The target was a DUF523 domain-containing protein from the Terrabacteria group.

Target sequence: MFNDKRSKKVVFVSHCILNQNPKLDACAHYPGTIKETAEVLLGADIGIVQMPCPEFLYLGLDRGVDYGTNPSVESEDTRIAVCMNEEKSKCLCTNLVHDIVYQIEEYQKFGFNIVGLIGINGSPTCGVETTWYGGGEHQEPGIFIKMLGKELKKKSINIKMVGIKAMDAKEAVTKTKKLLGDG

Starting binder sequence: GKKEEAAKEFKEFLEKVEGKIRKKDLYDVKKLAKDPESLALFNFDYLIEQYDFTEEEKDFLRSLKKIFN

This is the structural model for those sequences.
Amino acid sequence: MFNDKRSKKVVFVSHCILNQNPKLDACAHYPGTIKETAEVLLGADIGIVQMPCPEFLYLGLDRGVDYGTNPSVESEDTRIAVCMNEEKSKCLCTNLVHDIVYQIEEYQKFGFNIVGLIGINGSPTCGVETTWYGGGEHQEPGIFIKMLGKELKKKSINIKMVGIKAMDAKEAVTKTKKLLGDG
Amino acid sequence: GKKEEAAKEFKEFLEKVEGKIRKKDLYDVKKLAKDPESLALFNFDYLIEQYDFTEEEKDFLRSLKKIFN
């Protein structure tokens, strides 16, 4: 079954890796994609699954900022970390997590290789190794990745996860290539 | 060589302008400046466009872009 040109390899990526436009105001480092990471993925003959942006879906493009207050990115990420922990946000994120886990289960059921997941370190939502809350960066996952990880663990699914930062393209490329090579 | 000297100048530049760069970016870019090879892929246009640098500061960043990119 599935005897055609498909690679049977899939990587999941945080939304902003392939689309910088829904990022928090002043946070986009690229006009479109995180180009260098995207180029590595495009060259690898792998299926790329772009995950939804939970912040955009829950808080909107402007994250509900009070117009004219002009807050810093640091204060906004701190506020967003709080907002994304609200029960209504967790309900939304639970549905997004279930959709992602269903896809992973279906691919694995037919012997496809889930190469891994690439998140965005420092993100209050999509951080893998680091996240943001309380005015600082911390060594733990963001709320969405944490919820996804808990659901995967509950289903005894183990997939590799790495975080990148758009500012550090060399490290991002290195981590992406390592993830692909391990698969 | 030319890239090692340029990276040294970039570190000095970052100290001079650190009050203009937000904390999250400053931490990351200072880390990058320690490794000249990391600067080969660095998006200097992001700094030039994101922050309120003088034209002289922007010209310096453009010169680094030519050296590393």

All structures and all changes in binding described here came from prediction, not from measurement.

## Variant 1: F42L

F42L was inferior by the score to the starting design, which served as the first reference. The binder's Phe42, in a loop, had packed against the target's Met167. With leucine there, the binder could not be placed reliably on the target. Aromatic rings pair well with methionine, and a smaller aliphatic side chain may have been a poor substitute.

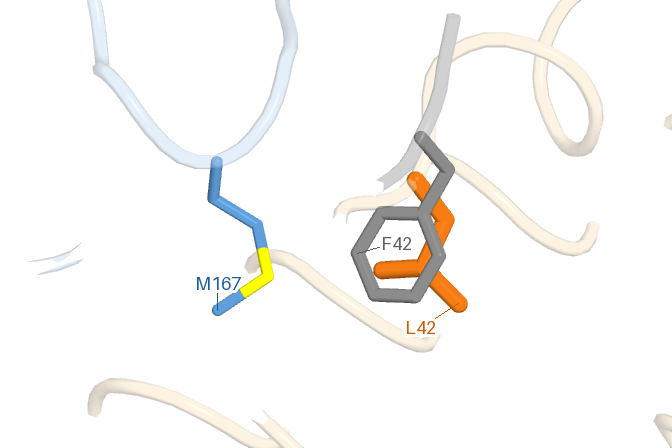
F42L laid onto the reference pose beside target Met167, with the old side chain gray, the new one orange and target residues blue. The close-ups each come from a single predicted structure, whose polar contacts are dashed; the text follows the consensus of the predictions, so the two can differ.

## Variant 2: L32Q+Y46K

The score put L32Q+Y46K far below the reference. In the binder, Leu32 of helix 2 had rested against target Met167 and Asp168, and Tyr46 of helix 4 against target His29 and Met167. The variant had no dependable pose. Both swaps brought polar groups toward the same hydrophobic methionine, a plausible cause, though their effects could not be separated.

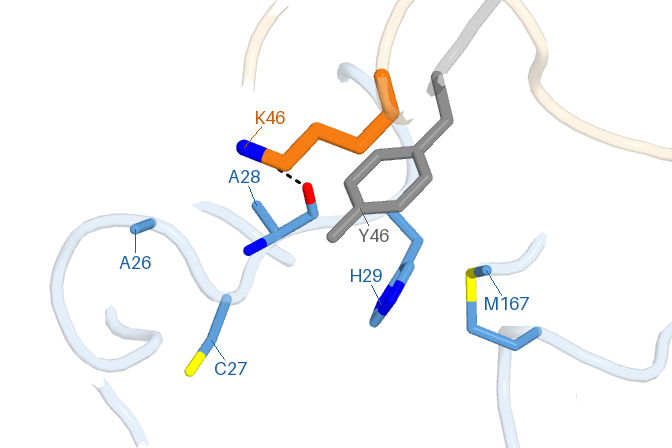
Y46K near target Ala26, Cys27, Ala28, His29 and Met167.

## Variant 3: K11Q

K11Q proved superior by the score and became the reference. Neither lysine nor glutamine at this position in helix 1 made lasting contact with the target. Elsewhere, binder Tyr27 now packed against target Trp132, and binder Val29 against target Met167. Any benefit was presumably indirect, and the contacts did not show how it arose.

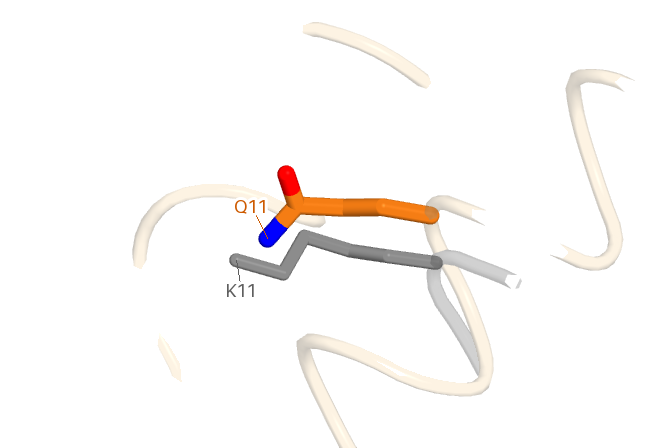
K11Q, with no target residue close enough to be drawn.

## Variant 4: L32I+L41M

Together, L32I+L41M gave a variant superior by the score, and both swaps were carried forward. In the reference, binder Leu32 had touched only target Met167, whereas isoleucine also reached Asp168. In helix 3, Met41 kept the leucine's packing against target Ala169 and Lys170 and extended to Glu36. Binder Lys31 also formed a salt bridge with target Glu171. Reshaping two side chains while keeping them hydrophobic may have improved the fit, but neither swap could be credited alone.

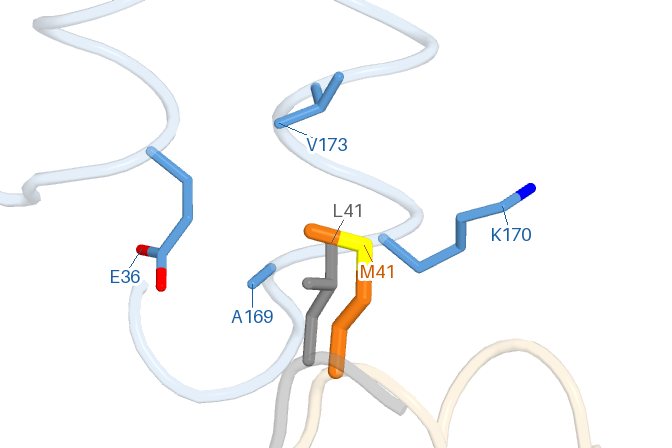
L41M among target Glu36, Ala169, Lys170 and Val173.

## Variant 5: Q50P

With Q50P, the design was inferior by the score. The binder's Gln50, in helix 4, had hydrogen-bonded to the backbone of target Ala26, which a proline side chain cannot do. Binder Arg22 took up a bond to that backbone, but binder Asp25 lost its hydrogen bond to target His29, and packing on target Trp132 and Met167 thinned. Proline may also have distorted the helix.

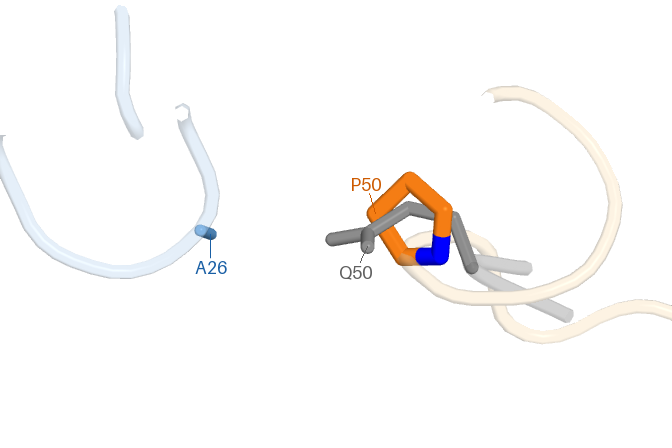
Q50P beside target Ala26.

## Variant 6: I32W

I32W was far inferior by the score. The binder's isoleucine had lain against target Met167 and Asp168, and with tryptophan no credible pose emerged. Hydrophobicity alone was evidently not enough here, and the large, rigid indole was probably too bulky for the space.

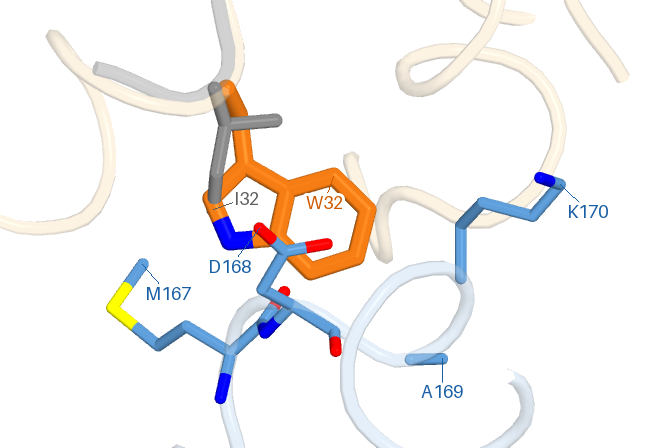
I32W laid onto the reference pose near target Met167, Asp168, Ala169 and Lys170.

## Variant 7: R22Q+I32M+Y46N

The triple swap R22Q+I32M+Y46N scored as far inferior. The binder's loop residue Arg22 had packed against target Cys27 and Val73; glutamine kept Val73 and hydrogen-bonded to the Ala26 backbone. Binder Met32 retained the isoleucine's partners. Binder Asn46 bonded to the backbone of target His29 but lacked the tyrosine's packing on His29 and Met167, and binder Asp28 and Val29 also left Met167. The new hydrogen bonds apparently did not make up for the lost packing.

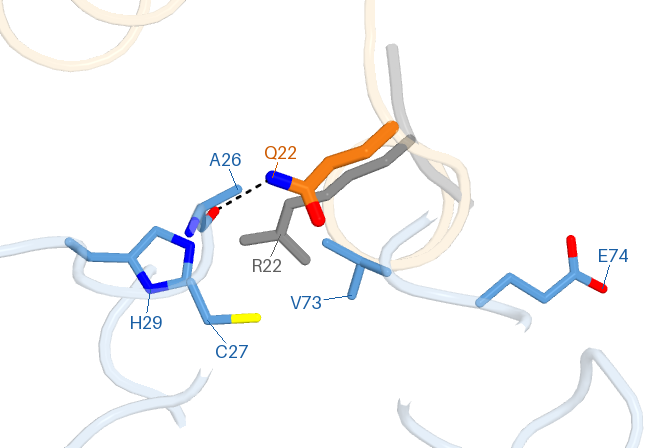
R22Q near target Ala26, Cys27, His29, Val73 and Glu74.

## Variant 8: F42S

By the score, F42S was far inferior to the reference. The binder's serine gave up the phenylalanine's contact with target Met167 and only grazed target Glu36. Hydrogen bonds involving backbone atoms appeared nearby, but the salt bridges from binder Lys31 to target Glu171 and from binder Glu37 to target Lys170 disappeared. As with leucine, removing the ring seemed to unsettle more than its own contact.

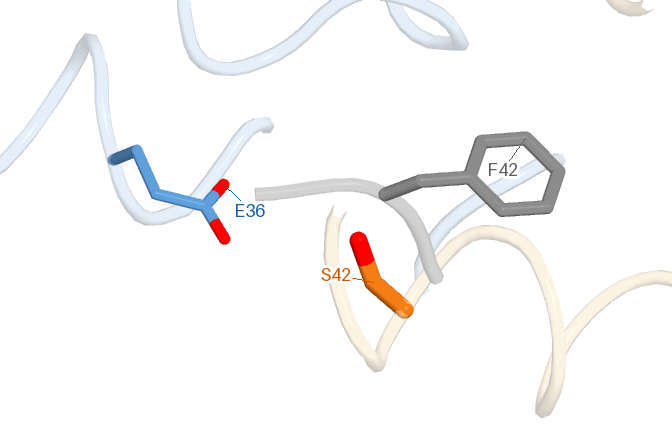
F42S near target Glu36, with the reference binder laid onto the new pose.

## Variant 9: Y27A

Y27A left the score essentially unchanged and was not adopted. The binder's Tyr27, in helix 2, had packed against target Trp132 and Glu137 and hydrogen-bonded to the latter, while alanine made no lasting contact. Binder Arg22, Lys23 and Lys24 gained hydrogen bonds to target Ala26, Gly135 and Glu74, respectively. These may have offset both the missing ring and further losses at target His29 and Met167.

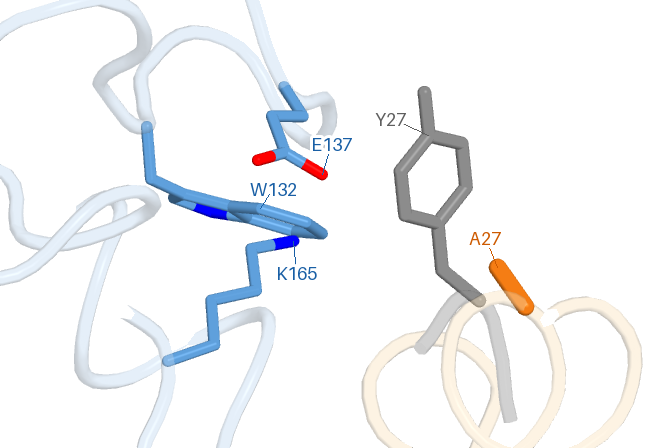
Y27A beside target Trp132, Glu137 and Lys165.

## Variant 10: E18K+R22W+K66R

E18K+R22W+K66R was superior by the score, and all three swaps entered the reference. Binder positions 18 and 66, in helices 1 and 5, had no sustained target contact before or after. Binder Trp22 kept the arginine's packing on target Cys27 and Val73 and spread onto Glu74 and Asp77, while binder Lys23 gained a salt bridge to Glu74. The broad indole was the likeliest contributor, although it was not tested alone and the swaps also altered the binder's charge.

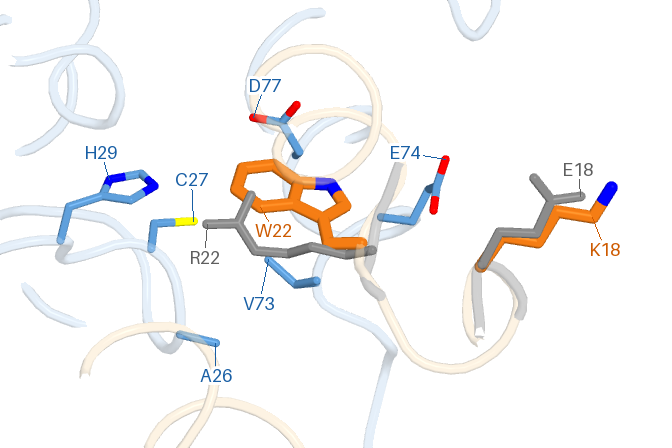
R22W and E18K, shown with target Ala26, Cys27, His29, Val73, Glu74 and Asp77.

## Variant 11: K23M+F42Y

The pair K23M+F42Y came out far inferior by the score. At binder position 23 in helix 2, methionine still packed against target Glu74, added a backbone hydrogen bond to it and reached target Trp132, but lost the lysine's salt bridge. Binder Tyr42 touched target Met167 as phenylalanine had. Either the missing charge or the added hydroxyl could have been responsible.

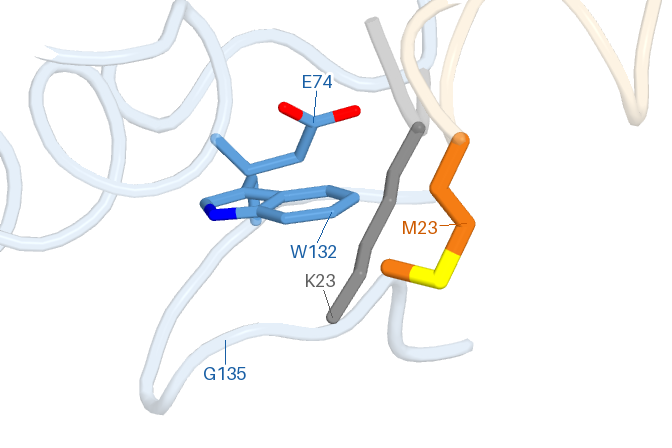
K23M near target Glu74, Trp132 and Gly135.

## Variant 12: K23Y+D28Q+Y46F

K23Y+D28Q+Y46F was also far inferior by the score. Binder Tyr23 held target Glu74 only through a backbone hydrogen bond. Binder Gln28 removed the aspartate's unfavorable closeness to target Glu137, but also its salt bridge with target Lys165. Binder Phe46 preserved the tyrosine's packing. Elsewhere, binder Trp22 slipped off target Cys27 and Asp77, and binder Tyr27 off target Trp132. Giving up two charge pairs may have loosened helix 2, despite a new salt bridge from binder Asp35 to target Lys170.

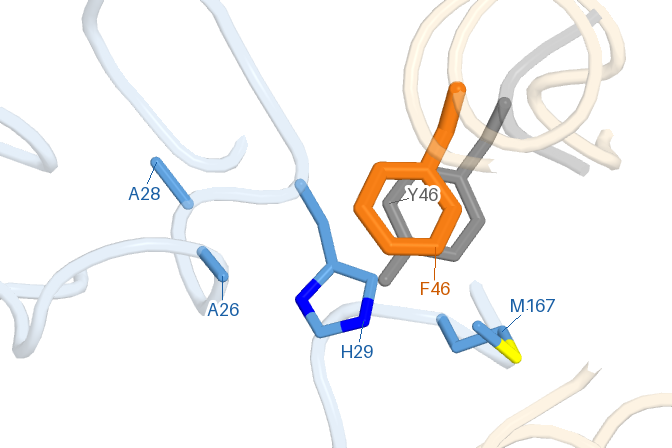
Y46F near target Ala26, Ala28, His29 and Met167.

## Variant 13: F42Y

On its own, F42Y was far inferior by the score. Where the binder's phenylalanine had packed against target Met167, tyrosine left the pose uncertain. This swap could therefore have accounted for the result of K23M+F42Y. With leucine, serine and tyrosine all faring worse, the site appeared to need a ring without a polar tip.

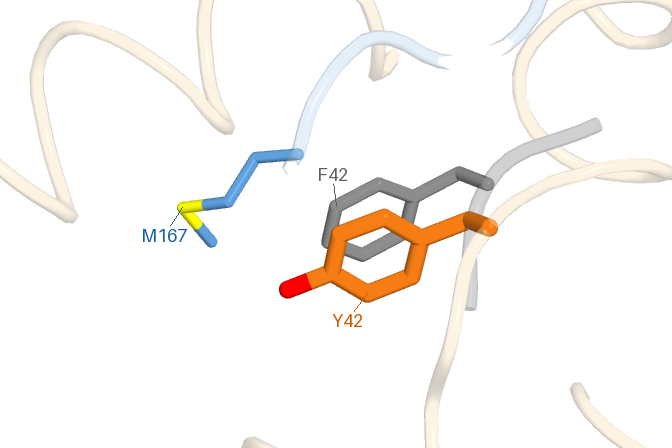
F42Y beside target Met167.

## Variant 14: K24T+E37L

The score rated K24T+E37L far inferior. Binder Lys24 had formed a salt bridge with target Asp77, hydrogen-bonded to the backbone of target Gly122 and packed against target Trp132; the short threonine kept only the packing. In helix 3, binder Leu37 touched target Lys170 without the glutamate's salt bridge. Binder Lys23 also lost its bridge to target Glu74. Nonpolar contact seemed unable to replace these charge pairs, though the two swaps were not separated.

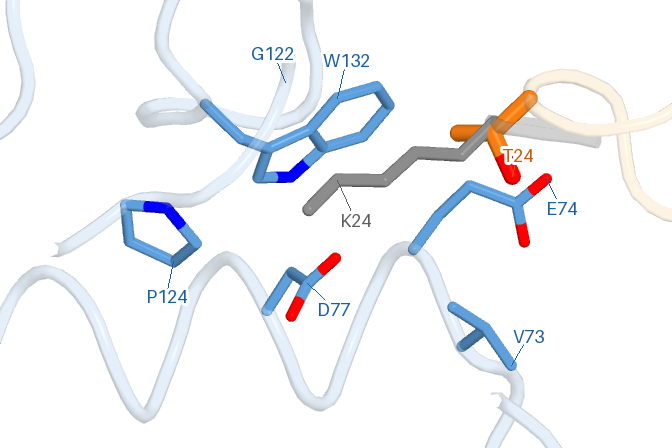
K24T among target Val73, Glu74, Asp77, Gly122, Pro124 and Trp132.

## Variant 15: K23P+M41L

K23P+M41L yielded a design inferior by the score. Binder Pro23 still lay against target Glu74 but could not pair with its charge. Binder Leu41, a return to the starting residue, packed against target Ala169 and Lys170 just as methionine did in the reference. The lost salt bridge was the visible difference, but a subtler cost from leucine remained possible.

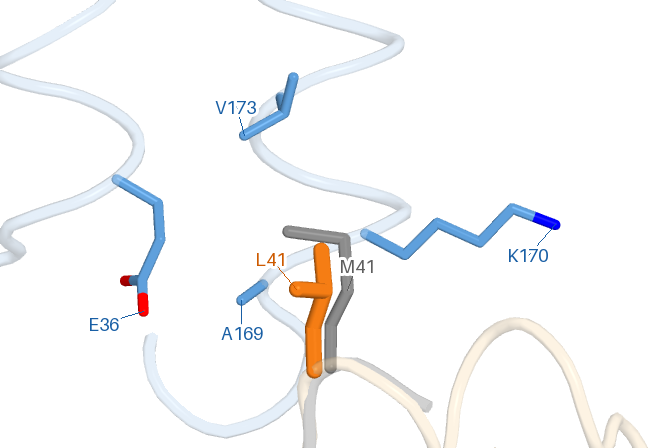
M41L among target Glu36, Ala169, Lys170 and Val173.

## Variant 16: Y27A

Made in the reference that now carried Trp22, Y27A was inferior by the score. The binder again lost its contacts from this position to target Trp132 and Glu137. This time no new hydrogen bonds appeared, and binder Trp22 drew away from target Asp77. The tyrosine's value thus seemed to depend on whether its neighbors could compensate.

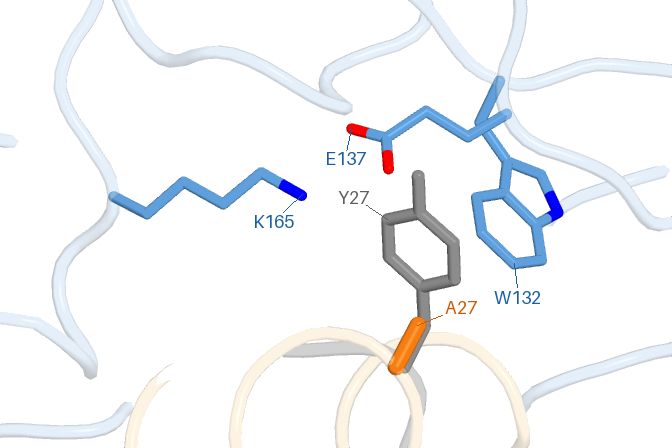
Y27A near target Trp132, Glu137 and Lys165.

## Variant 17: K23Y+Y27F

For K23Y+Y27F, the result was inferior by the score. Binder Tyr23 packed against target Glu74 and Trp132 and hydrogen-bonded to the latter, but lacked the salt bridge. Binder Phe27 kept the tyrosine's packing and lost its hydrogen bond to target Glu137. Binder Trp22 also left target Asp77, and binder Val29 left target Met167. Aromatic contact apparently did not repay these combined losses.

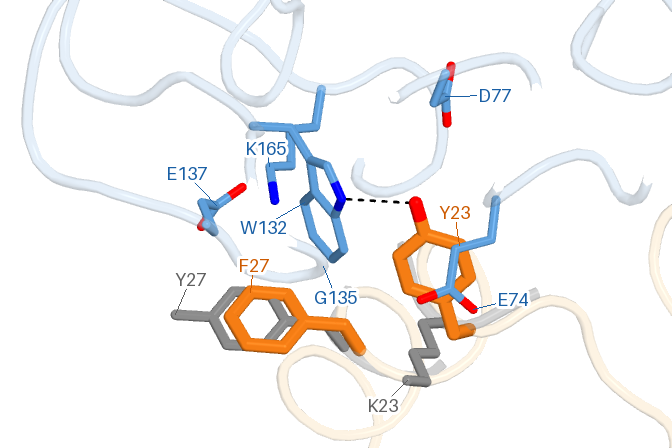
K23Y and Y27F near target Glu74, Asp77, Trp132, Gly135, Glu137 and Lys165.

## The final design and the target's preferences

The best design was variant 10, which carried K11Q+E18K+R22W+L32I+L41M+K66R. It was far superior to the start by the score, and its interface was predicted with confidence.

Final binder sequence: GKKEEAAKEFQEFLEKVKGKIWKKDLYDVKKIAKDPESLAMFNFDYLIEQYDFTEEEKDFLRSLKRIFN

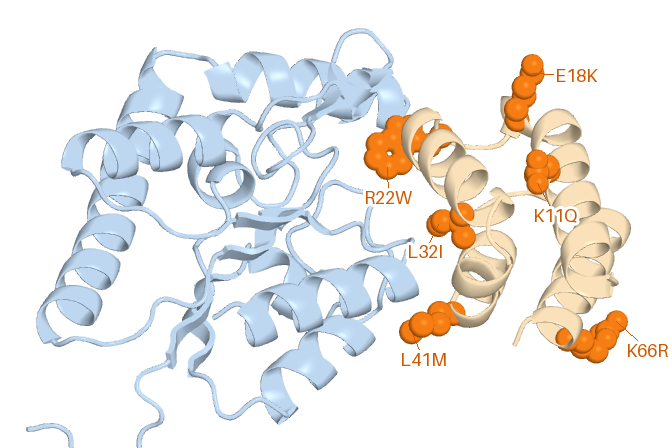
The final complex, with the target pale blue, the binder pale orange and side chains that differ from the start as orange spheres.

The predictions favored a close-fitting, largely hydrophobic cluster around target Met167, made of binder Val29, Ile32, Phe42 and Tyr46. The evidence was firmest for phenylalanine at 42 and for a side chain smaller than tryptophan at 32. Beside this cluster, binder Met41 covered target Ala169 and Lys170, while at the other end binder Trp22 covered target Cys27, Val73, Glu74 and Asp77.

Around this packing, the predictions favored complementary charges: binder Lys23 and Lys24 facing target Glu74 and Asp77, and binder Asp28 and Glu37 facing target Lys165 and Lys170. That support came from combined swaps and was less certain for any one position. Hydrogen bonds from binder Tyr27 to target Glu137 and from binder Gln50 to the target Ala26 backbone also appeared worth keeping. The changes to avoid, by these predictions, were replacing Phe42, crowding position 32, putting proline at 50, and trading salt bridges or packing on target Met167 for scattered new contacts.